# A nanobody interface on an SDR family oxidoreductase

## The site and the starting interface

The chemical problem was a mixed surface: acidic helix residues lay beside nonpolar ones, so a binder had to answer negative charge and fill greasy contacts within the same small area. The target was an SDR family NAD(P)-dependent oxidoreductase, of which the sequence used may be a single domain. The binder was a nanobody, and both chains were numbered sequentially from their first residue.

Target sequence: MTFPVLEGKVAIVTGAPMGMGESTAKLFAEAKAKVVIADFNEEKGCQVAEEIKAAGGEATFVKVDISNSEQVQEMVTFTVETYGKRVATQNMSTVT

Starting nanobody: EVQLVESGGGLVQAGGSLRLSCVASGIDVDRYIMAWYRQPPGNERDWVATILGDFVRYADSVKGRFTVSRDNAKNTLYLQMNSLEPEDTATYYCWDRFNRIWGQGTLVTVSS

A model of the two together, with the target as the first chain:
């Protein structure tokens, strides 16, 4: 049984087009968080957002270069200043 | 190629209203962090507002008077400006954060 433990929260997920990131985004949406999918891959990122919305959740996609720490930091700062808090940021995409 | 074209500027009396448009091509405005800036004559560009998804943040000087919205079908970002003051006189630009692209700007002149 899943409770809406994240209702009223915003979750920022990076790397969502990749396996674990996608699962994390969907889990947050099932817990009633509004999910912001921040990624470079526009096509797959939008697809994940649409799948969440089709399942009754709230999600939006935003194009961000996740390898650019300034863009990521600016996006996180904007979200926190606008909403007042965030639930989680998750960087599931790595190139090492 | 990404292009941003602002329009809707003009001369308006203090207390009046004006709606600016920013038509985008090469990107979908609902997928990018977009912003409005303004440049008063002889001054540097000042931040006005930023939209990220459904979140909008405003500069204190315009909060409560200006509203950002968009029409995704027209791929257009709007800035609704109410209760205009002479200090709002500036060239207004829209900005695409990801591509670092400015529009050409549209001039707003507020007379007293």
């Amino acid at each position: 049984m899943t409770f809406p433990v994240l209702e009223g929260k915003v979750a920022i997920v990076t790397g969502a087009p990749m396996g674990m990131g996608e699962s994390t985004a969907k889990l947050f949406a099932e817990a009633k968080a509004k999910v912001v999918i921040a990624d470079f891959n526009e096509e797959k990122g939008c697809q994940v957002a649409e799948e969440i919305k089709a399942a009754g959740g709230e999600a939006t996609f935003v194009k961000v270069d996740i390898s650019n720490s300034e863009q990521v930091q600016e996006m996180v700062t904007f979200t926190v200043e606008t909403y007042g808090k965030r639930v989680a940021t998750q960087n599931m995409s790595t190139v090492t | 190629e990404v292009q941003l074209v602002e329009s809707g500027g003009g001369l308006v009396q203090a207390g009046g209203s004006l709606r600016l448009s920013c038509v985008a091509s090469g990107i979908d405005v609902d997928r990018y962090i977009m912003a409005w800036y303004r440049q008063p004559p002889g001054n540097e560009r000042d931040w006005v507002a930023t939209i990220l998804g459904d979140f909008v943040r405003y500069a204190d000087s315009v909060k409560g008077r200006f509203t950002v919205s968009r029409d995704n079908a027209k791929n257009t970002l709007y800035l609704q400006m109410n209760s205009l003051e002479p200090e709002d006189t500036a060239t207004y630009y829209c900005w695409d954060r990801f591509n670092r692209i400015w529009g050409q700007g549209t001039l707003v002149t507020v007379s007293s």

All structures and all effects on binding came from a model's computed predictions, and none was measured.

On the target, E42, E70, E74 and E81 supplied the negative charge, while V36, V62, M75 and F78 formed the nonpolar core of the site. In the starting model, R31 of the binder's CDR1 paired with E42, R57 of CDR2 with E81, and R97 of CDR3 with E74. I33 and L52 lay against V62 and M75, F55 reached across to F78 and Y83, and F98 rested among F40, K63, V64 and D65. The binder's D28 sat close to E42, a negative charge facing another. Each candidate below was compared with the working design, meaning the best version found up to that point.

## The acidic helices facing CDR1 and CDR3

The first candidate carried the swap D28T in CDR1. With it, the complex was predicted to form about as readily as before, and the working design was kept. D28 had placed a negative charge near the target's E42, and T28 removed that charge but made only marginal contact with the same residue. Relief of the repulsion perhaps counted for little because R31 already paired with E42.

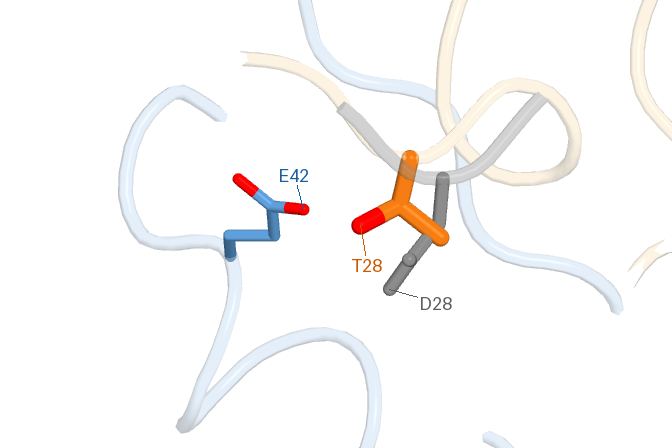
Close-up of D28T, with the old side chain in gray, the new one in orange and the target's E42 in blue. Dashes in these pictures mark polar contacts in a single prediction; the text goes by what most predictions agree on, which may be fewer bonds.

The next candidate carried R97Y in CDR3. Once this swap went ahead, the working design was predicted to be outperformed as a binder, by a plain margin, and R97Y was carried forward. R97 had packed against the target's E74 and formed a salt bridge with it; Y97 kept only the packing. Elsewhere, R100 gained a salt bridge with E74, the backbone of F98 gained a hydrogen bond to Q71, and L52 came to pack on V36. The gain may have arisen because R100 still answered the charge on E74 while the aromatic ring kept its contact.

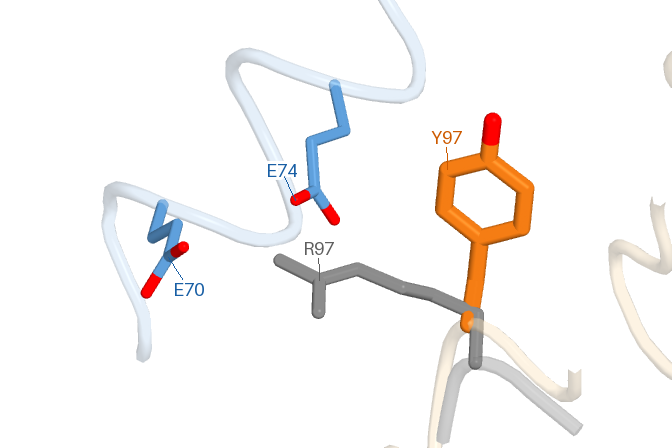
Close-up of R97Y beside the target's E70 and E74.

## The nonpolar core and the loops around it

In CDR2, L52R was tried next. After this swap, the binder was predicted to show a large loss in affinity relative to the working design, so L52 was retained. L52 had packed on the target's V36, V62 and F78, all nonpolar. The model could not place the altered complex reliably, so no new contacts could be read. A likely reason was that, in this version of the interface, a charged side chain was poorly accommodated among nonpolar neighbours.

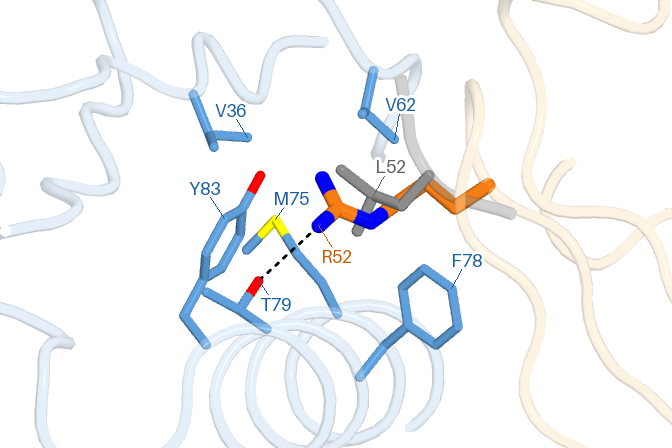
Close-up of L52R with the target's V36, V62, M75, F78, T79 and Y83.

One candidate combined R31L in CDR1 with Y97W and F98L in CDR3. Edited in this way, the binder was predicted to bind the target far less strongly, and none of the three was kept. R31 had held E42 by a salt bridge and K63 through a backbone hydrogen bond, Y97 had packed on E74, and F98 had covered F40, K63, V64, D65 and Q71. The replacement contacts could not be modelled with confidence. Leucine at position 31 could offer E42 neither charge nor a hydrogen bond, which may have contributed, but the share of each swap remained unknown.

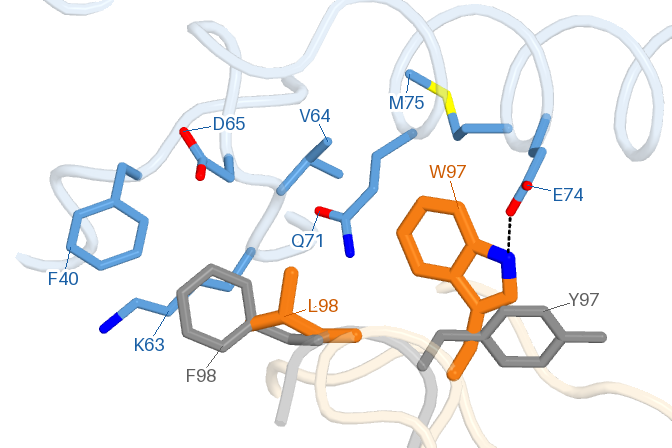
Close-up of F98L and Y97W with the target's F40, K63, V64, D65, Q71, E74 and M75.

T50D then placed an acid in CDR2. Carrying it, the binder was predicted to be essentially unchanged in binding in relation to the working design, which stayed as it was. T50 had packed on the target's F78, and D50 did the same. The preserved contact probably explained the small effect, with neither side chain adding a polar partner.

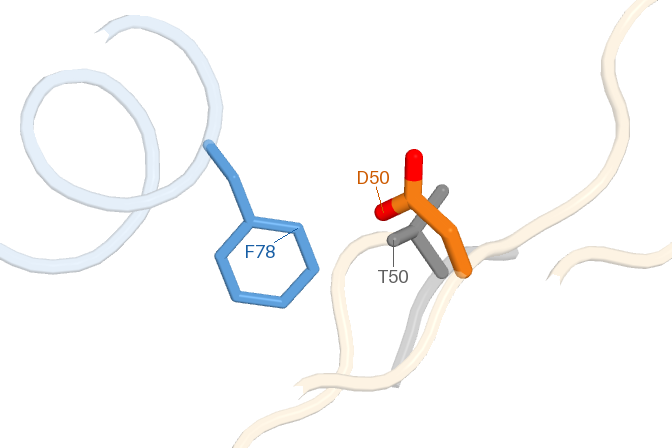
Close-up of T50D beside the target's F78.

## CDR1 and the E42 corner

R31H was tested alone in CDR1. The variant's engagement with the target was predicted to remain about steady, and R31 was retained. R31 had formed a salt bridge with E42, packed on C46 and F61, and shared a backbone hydrogen bond with K63. H31 kept the packing and the backbone bond, and met E42 through a hydrogen bond and packing, although the neighbouring Y32 lost its own packing on E42. Histidine's polar ring probably served E42 about as well as arginine's charge.

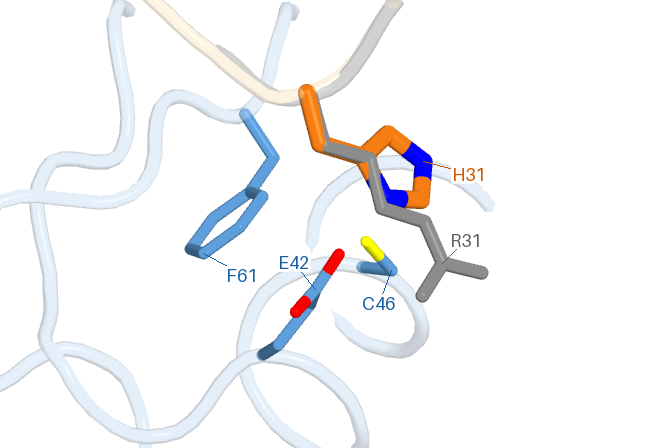
Close-up of R31H with the target's E42, C46 and F61.

The following candidate joined R31V and I33W in CDR1 to T50Y in CDR2. With these swaps, the complex was predicted to form far less readily, and all three were set aside. R31 had paired with E42, I33 had packed on V62 and M75, and T50 on F78; the variant's own contacts could not be resolved. Valine lacked any polar group for E42, a plausible part of the loss, but the two larger aromatic side chains arrived at the same time and could not be judged separately.

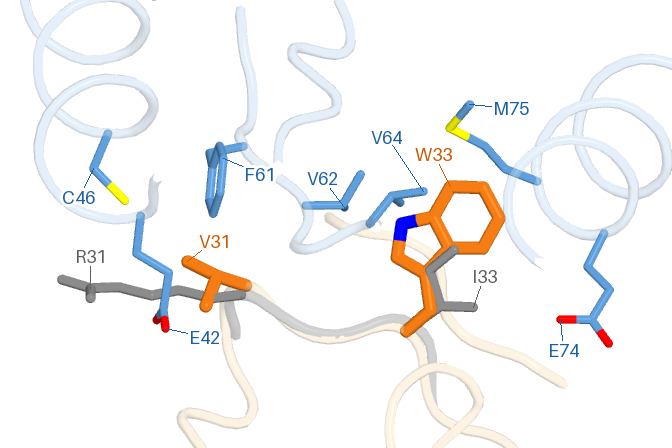
Close-up of I33W and R31V, laid onto the earlier design's pose, with the target's E42, C46, F61, V62, V64, E74 and M75.

## The outer reach of CDR2

F55A shortened a CDR2 side chain. With this swap in place, the working design was predicted to remain the better binder, by a plain margin, and F55 stayed. F55 had packed on the target's V10, K34, V36, F78 and Y83, whereas the position of A55 could not be modelled dependably. Alanine is much smaller than phenylalanine, so lost nonpolar coverage was the likely cause in this version of the interface.

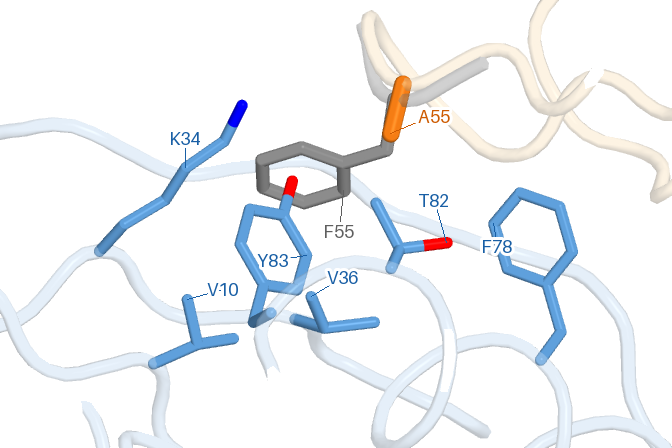
Close-up of F55A with the target's V10, K34, V36, F78, T82 and Y83.

Another candidate combined Y32E in CDR1, R57Y in CDR2 and R100Q in CDR3. After these swaps, the binder was predicted to show a plain loss in affinity relative to the working design, and none was adopted. Y32 had formed a hydrogen bond to E42, R57 a salt bridge with E81, and R100 salt bridges with E70 and E74. The new contacts were too uncertain to describe. Together the swaps made the binder more negative opposite an acidic surface, which probably hurt, though no single change could be blamed.

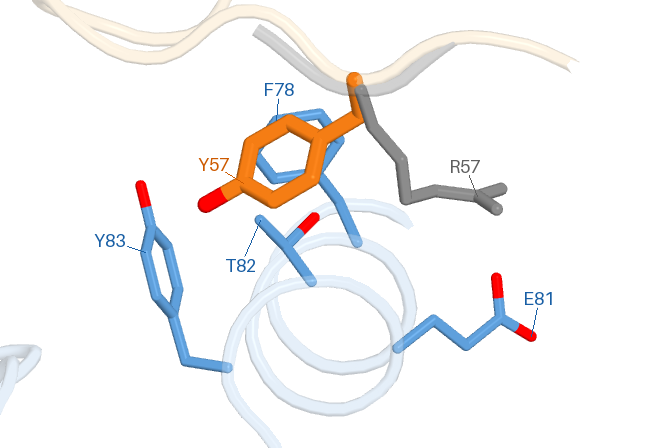
Close-up of R57Y, laid onto the earlier design's pose, with the target's F78, E81, T82 and Y83.

F55W, V56I and R57Y, all in CDR2, were then made together. So edited, the binder was predicted to bind the target far less strongly, and the working design was unchanged. F55 had packed widely, from V10 and K34 to Y83, and R57 had paired with E81, while V56 had only grazed F78. The altered loop could not be placed with confidence. Tryptophan's greater bulk may not have fitted where F55 sat, but the loss of R57 was an equally open explanation.

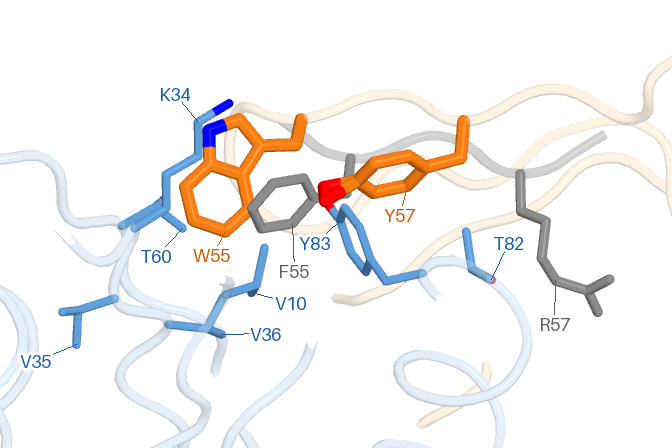
Close-up of F55W and R57Y with the target's V10, K34, V35, V36, T60, T82 and Y83.

## CDR1 and CDR2 in combination

The next candidate carried R31H and I33M in CDR1 together with L52R in CDR2. In relation to the working design, the binder was predicted to be plainly improved in binding, and all three swaps were carried forward. H31 kept its place beside E42, C46, F61 and K63. I33 had packed on V62 and M75; M33 packed on E74, M75 and F78. R52 retained the contacts of L52 with V36, V62 and F78, and added hydrogen bonds to T79 and to the backbone of M75, while F55 lost its contact with K34. These new polar partners may have offset the cost of a charge near nonpolar residues. R31H alone had changed little and L52R alone had been damaging, so the benefit depended on the combination or on I33M, which was never tested by itself.

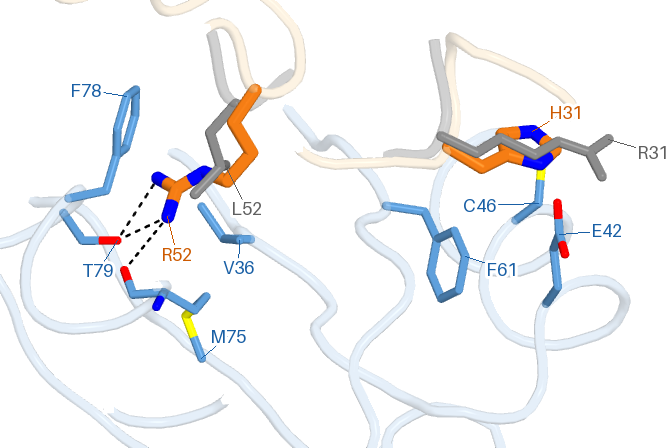
Close-up of R31H and L52R with the target's V36, E42, C46, F61, M75, F78 and T79.

F55A was then repeated in this new setting. The variant's engagement with the target was predicted to intensify, by a plain margin, and A55 entered the working design. F55 had packed on F78, T82 and Y83; A55 touched only F78, and R52 lost its hydrogen bond to the backbone of M75. The listed contacts therefore did not explain the gain. The same swap had been unfavourable before the changes at positions 31, 33 and 52, so its effect evidently depended on its surroundings.

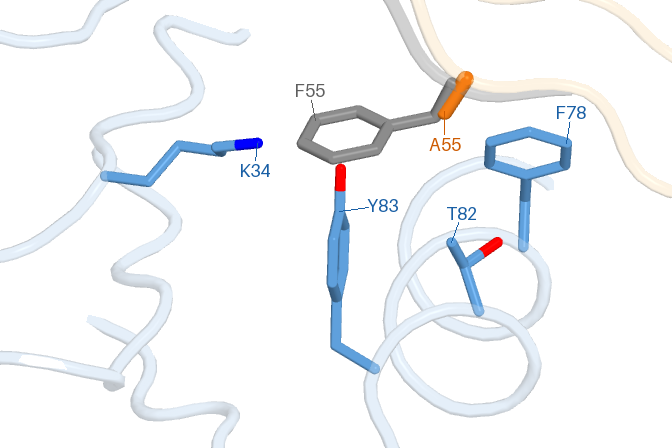
Close-up of F55A with the target's K34, F78, T82 and Y83.

## The margins of CDR2 and CDR1

V56I enlarged a nonpolar side chain in CDR2. With it, the complex was predicted to form about as readily, and V56 was kept. Both the valine and the isoleucine made only slight contact with the target's F78. The position probably lay too far out for one extra carbon to matter.

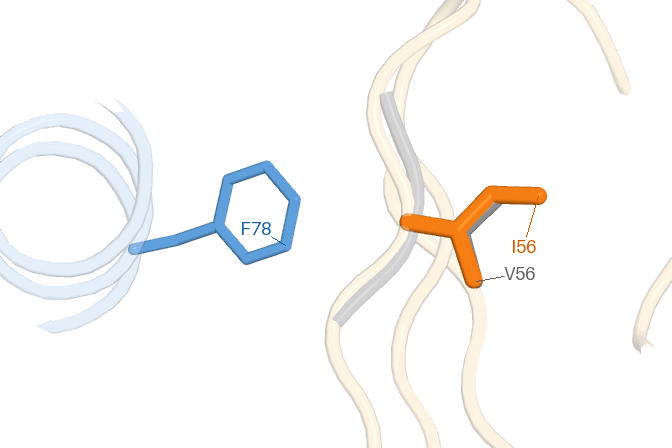
Close-up of V56I beside the target's F78.

D30M exchanged an acid for a nonpolar residue in CDR1. When this swap went ahead, the working design was predicted to be matched rather than surpassed, and D30 remained. Neither D30 nor M30 came into more than fleeting contact with F61. With so little target surface nearby, the change of charge and polarity probably had little to act on.

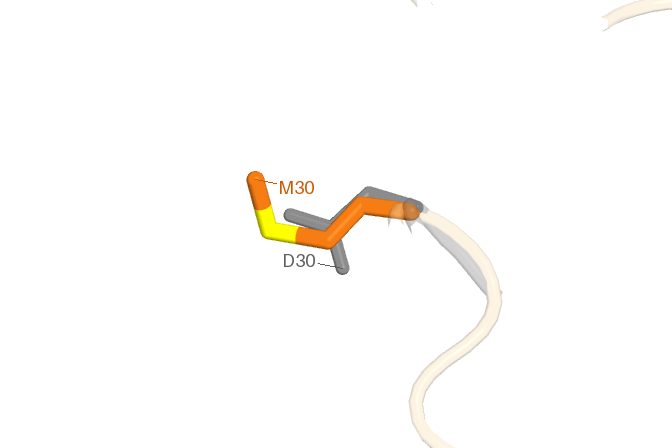
Close-up of D30M, with no target residue near enough to be drawn.

T50I returned to the CDR2 residue facing F78. After the swap, the binder was predicted to show near parity in affinity with the working design, which kept T50. Threonine and isoleucine both packed on F78. The added nonpolar surface apparently brought no new contact of consequence.

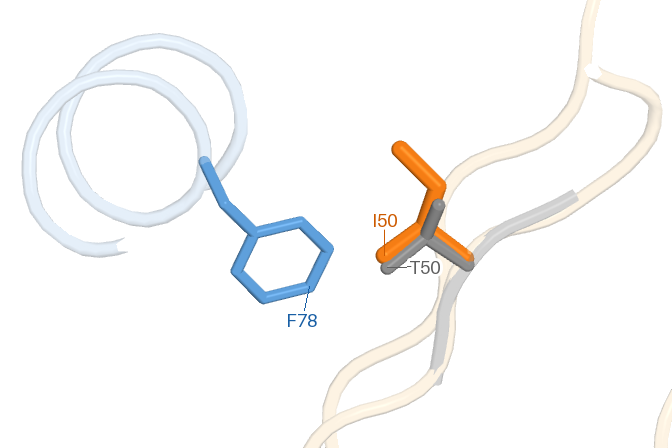
Close-up of T50I beside the target's F78.

R57H was tried at the end of CDR2 that faces E81. Edited in this way, the binder was predicted to bind the target about as strongly, and R57 was retained. R57 had packed on F78, E81 and T82, formed a salt bridge with E81 and made a hydrogen bond to that residue's backbone. H57 packed only on F78 and E81. The packing that survived may have been enough to hold this edge in place.

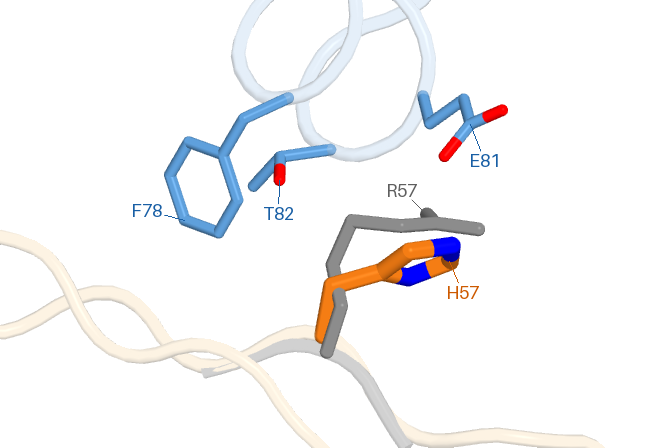
Close-up of R57H with the target's F78, E81 and T82.

## The CDR2 turn beside T60

G53A added a single methyl group in CDR2. Carrying it, the binder was predicted to be plainly improved in binding in relation to the working design, and A53 was carried forward. G53 had scarcely met the target's T60, whereas A53 packed on it. Nearby, D54 gained packing on T60 and a hydrogen bond to Y83, and R52 recovered its hydrogen bond to the backbone of M75 while losing contact with V36. The small methyl group probably filled space beside T60 without crowding its neighbours.

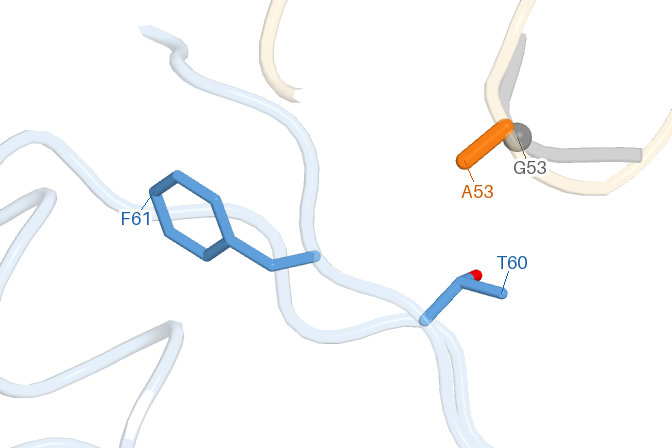
Close-up of G53A with the target's T60 and F61.

A53N then tested a larger, polar side chain at the same position. The variant's engagement with the target was predicted to fade, by a plain margin, and A53 was retained. A53 had packed on T60; N53 did so too, and added hydrogen bonds to T60 and to the backbone of F61. D54, however, lost both its packing on T60 and its hydrogen bond to Y83. The larger asparagine may have disturbed D54 at a cost that its own new bonds did not repay.

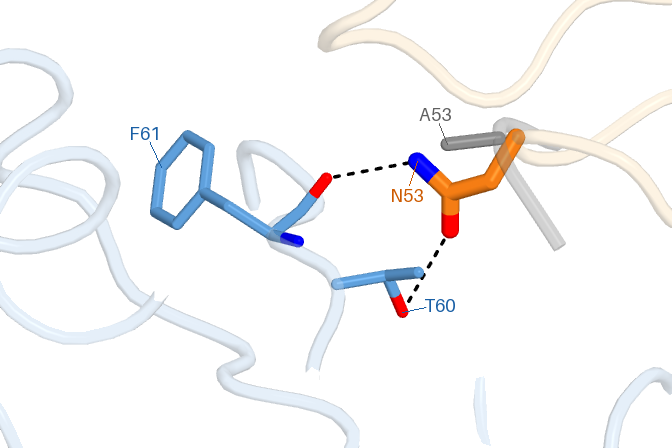
Close-up of A53N with the target's T60 and F61.

T50I was examined again, now with A53 present. With the swap, the complex was predicted to form about as readily, and T50 stayed. Both side chains again packed on F78, while A53 lost its packing on T60 and R57 its hydrogen bond to the backbone of E81. Those losses had no clear predicted effect, and the contacts did not show what offset them.

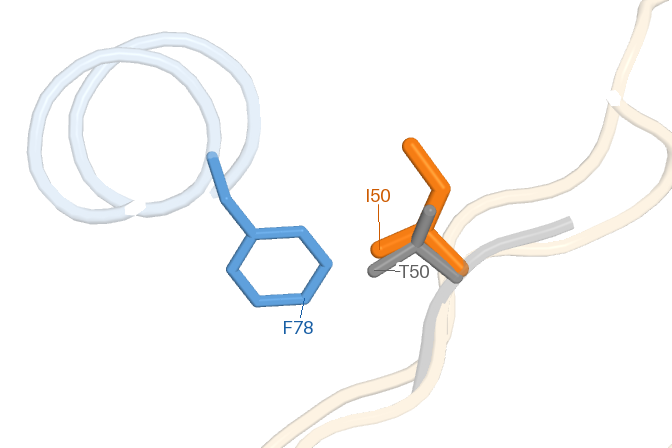
Close-up of T50I beside the target's F78.

## The final interface and what the site favored

The best design overall was the one that carried R31H, I33M, L52R, G53A, F55A and R97Y, and it was predicted to bind far better than the starting nanobody.

Final nanobody: EVQLVESGGGLVQAGGSLRLSCVASGIDVDHYMMAWYRQPPGNERDWVATIRADAVRYADSVKGRFTVSRDNAKNTLYLQMNSLEPEDTATYYCWDYFNRIWGQGTLVTVSS

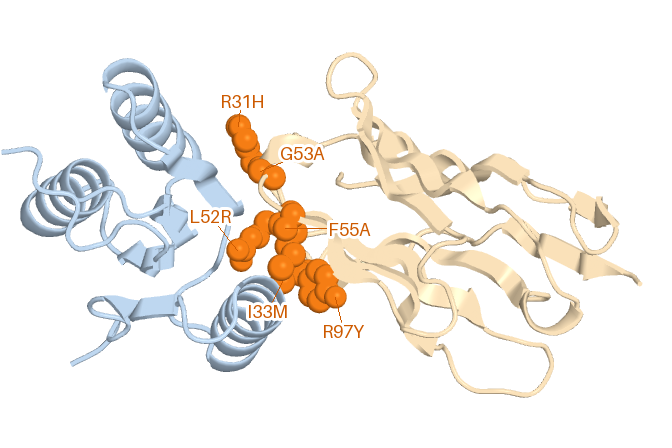
The whole final complex, with the target in pale blue, the binder in pale orange and the side chains that differ from the start as orange spheres.

The predictions favored a binder that met the target's acids with polar or positive side chains and its nonpolar core with well-fitted ones. At position 31, a residue able to hydrogen-bond or pair with E42 was preferred: arginine and histidine performed alike, whereas leucine and valine appeared only in combinations that lost. Y32 added a hydrogen bond to E42, and R100 answered E70 and E74. Both were best left alone, although the evidence against changing them came from a single combined candidate. At position 97, tyrosine against E74 was favored over arginine. F98 covered F40, K63, V64 and D65, and its only replacement, leucine, failed in company with other swaps.

The centre of CDR2 depended on context. Arginine at position 52 was favored alongside H31 and M33, where it reached T79 and the backbone of M75, but not by itself in the earlier design. Alanine at position 55 was favored only after those changes; before them, phenylalanine was better. At position 53, beside T60, a small alanine was preferred to both glycine and asparagine.

Positions 28, 30 and 56 tolerated the swaps tried, as did position 50 with aspartate or isoleucine, so they offered little leverage. At position 57, histidine matched arginine, while tyrosine occurred only in losing combinations. The predictions therefore advised against removing several polar partners of the acids at once, against enlarging the turn beside T60, and against judging a swap in the centre of CDR2 without regard to its neighbours.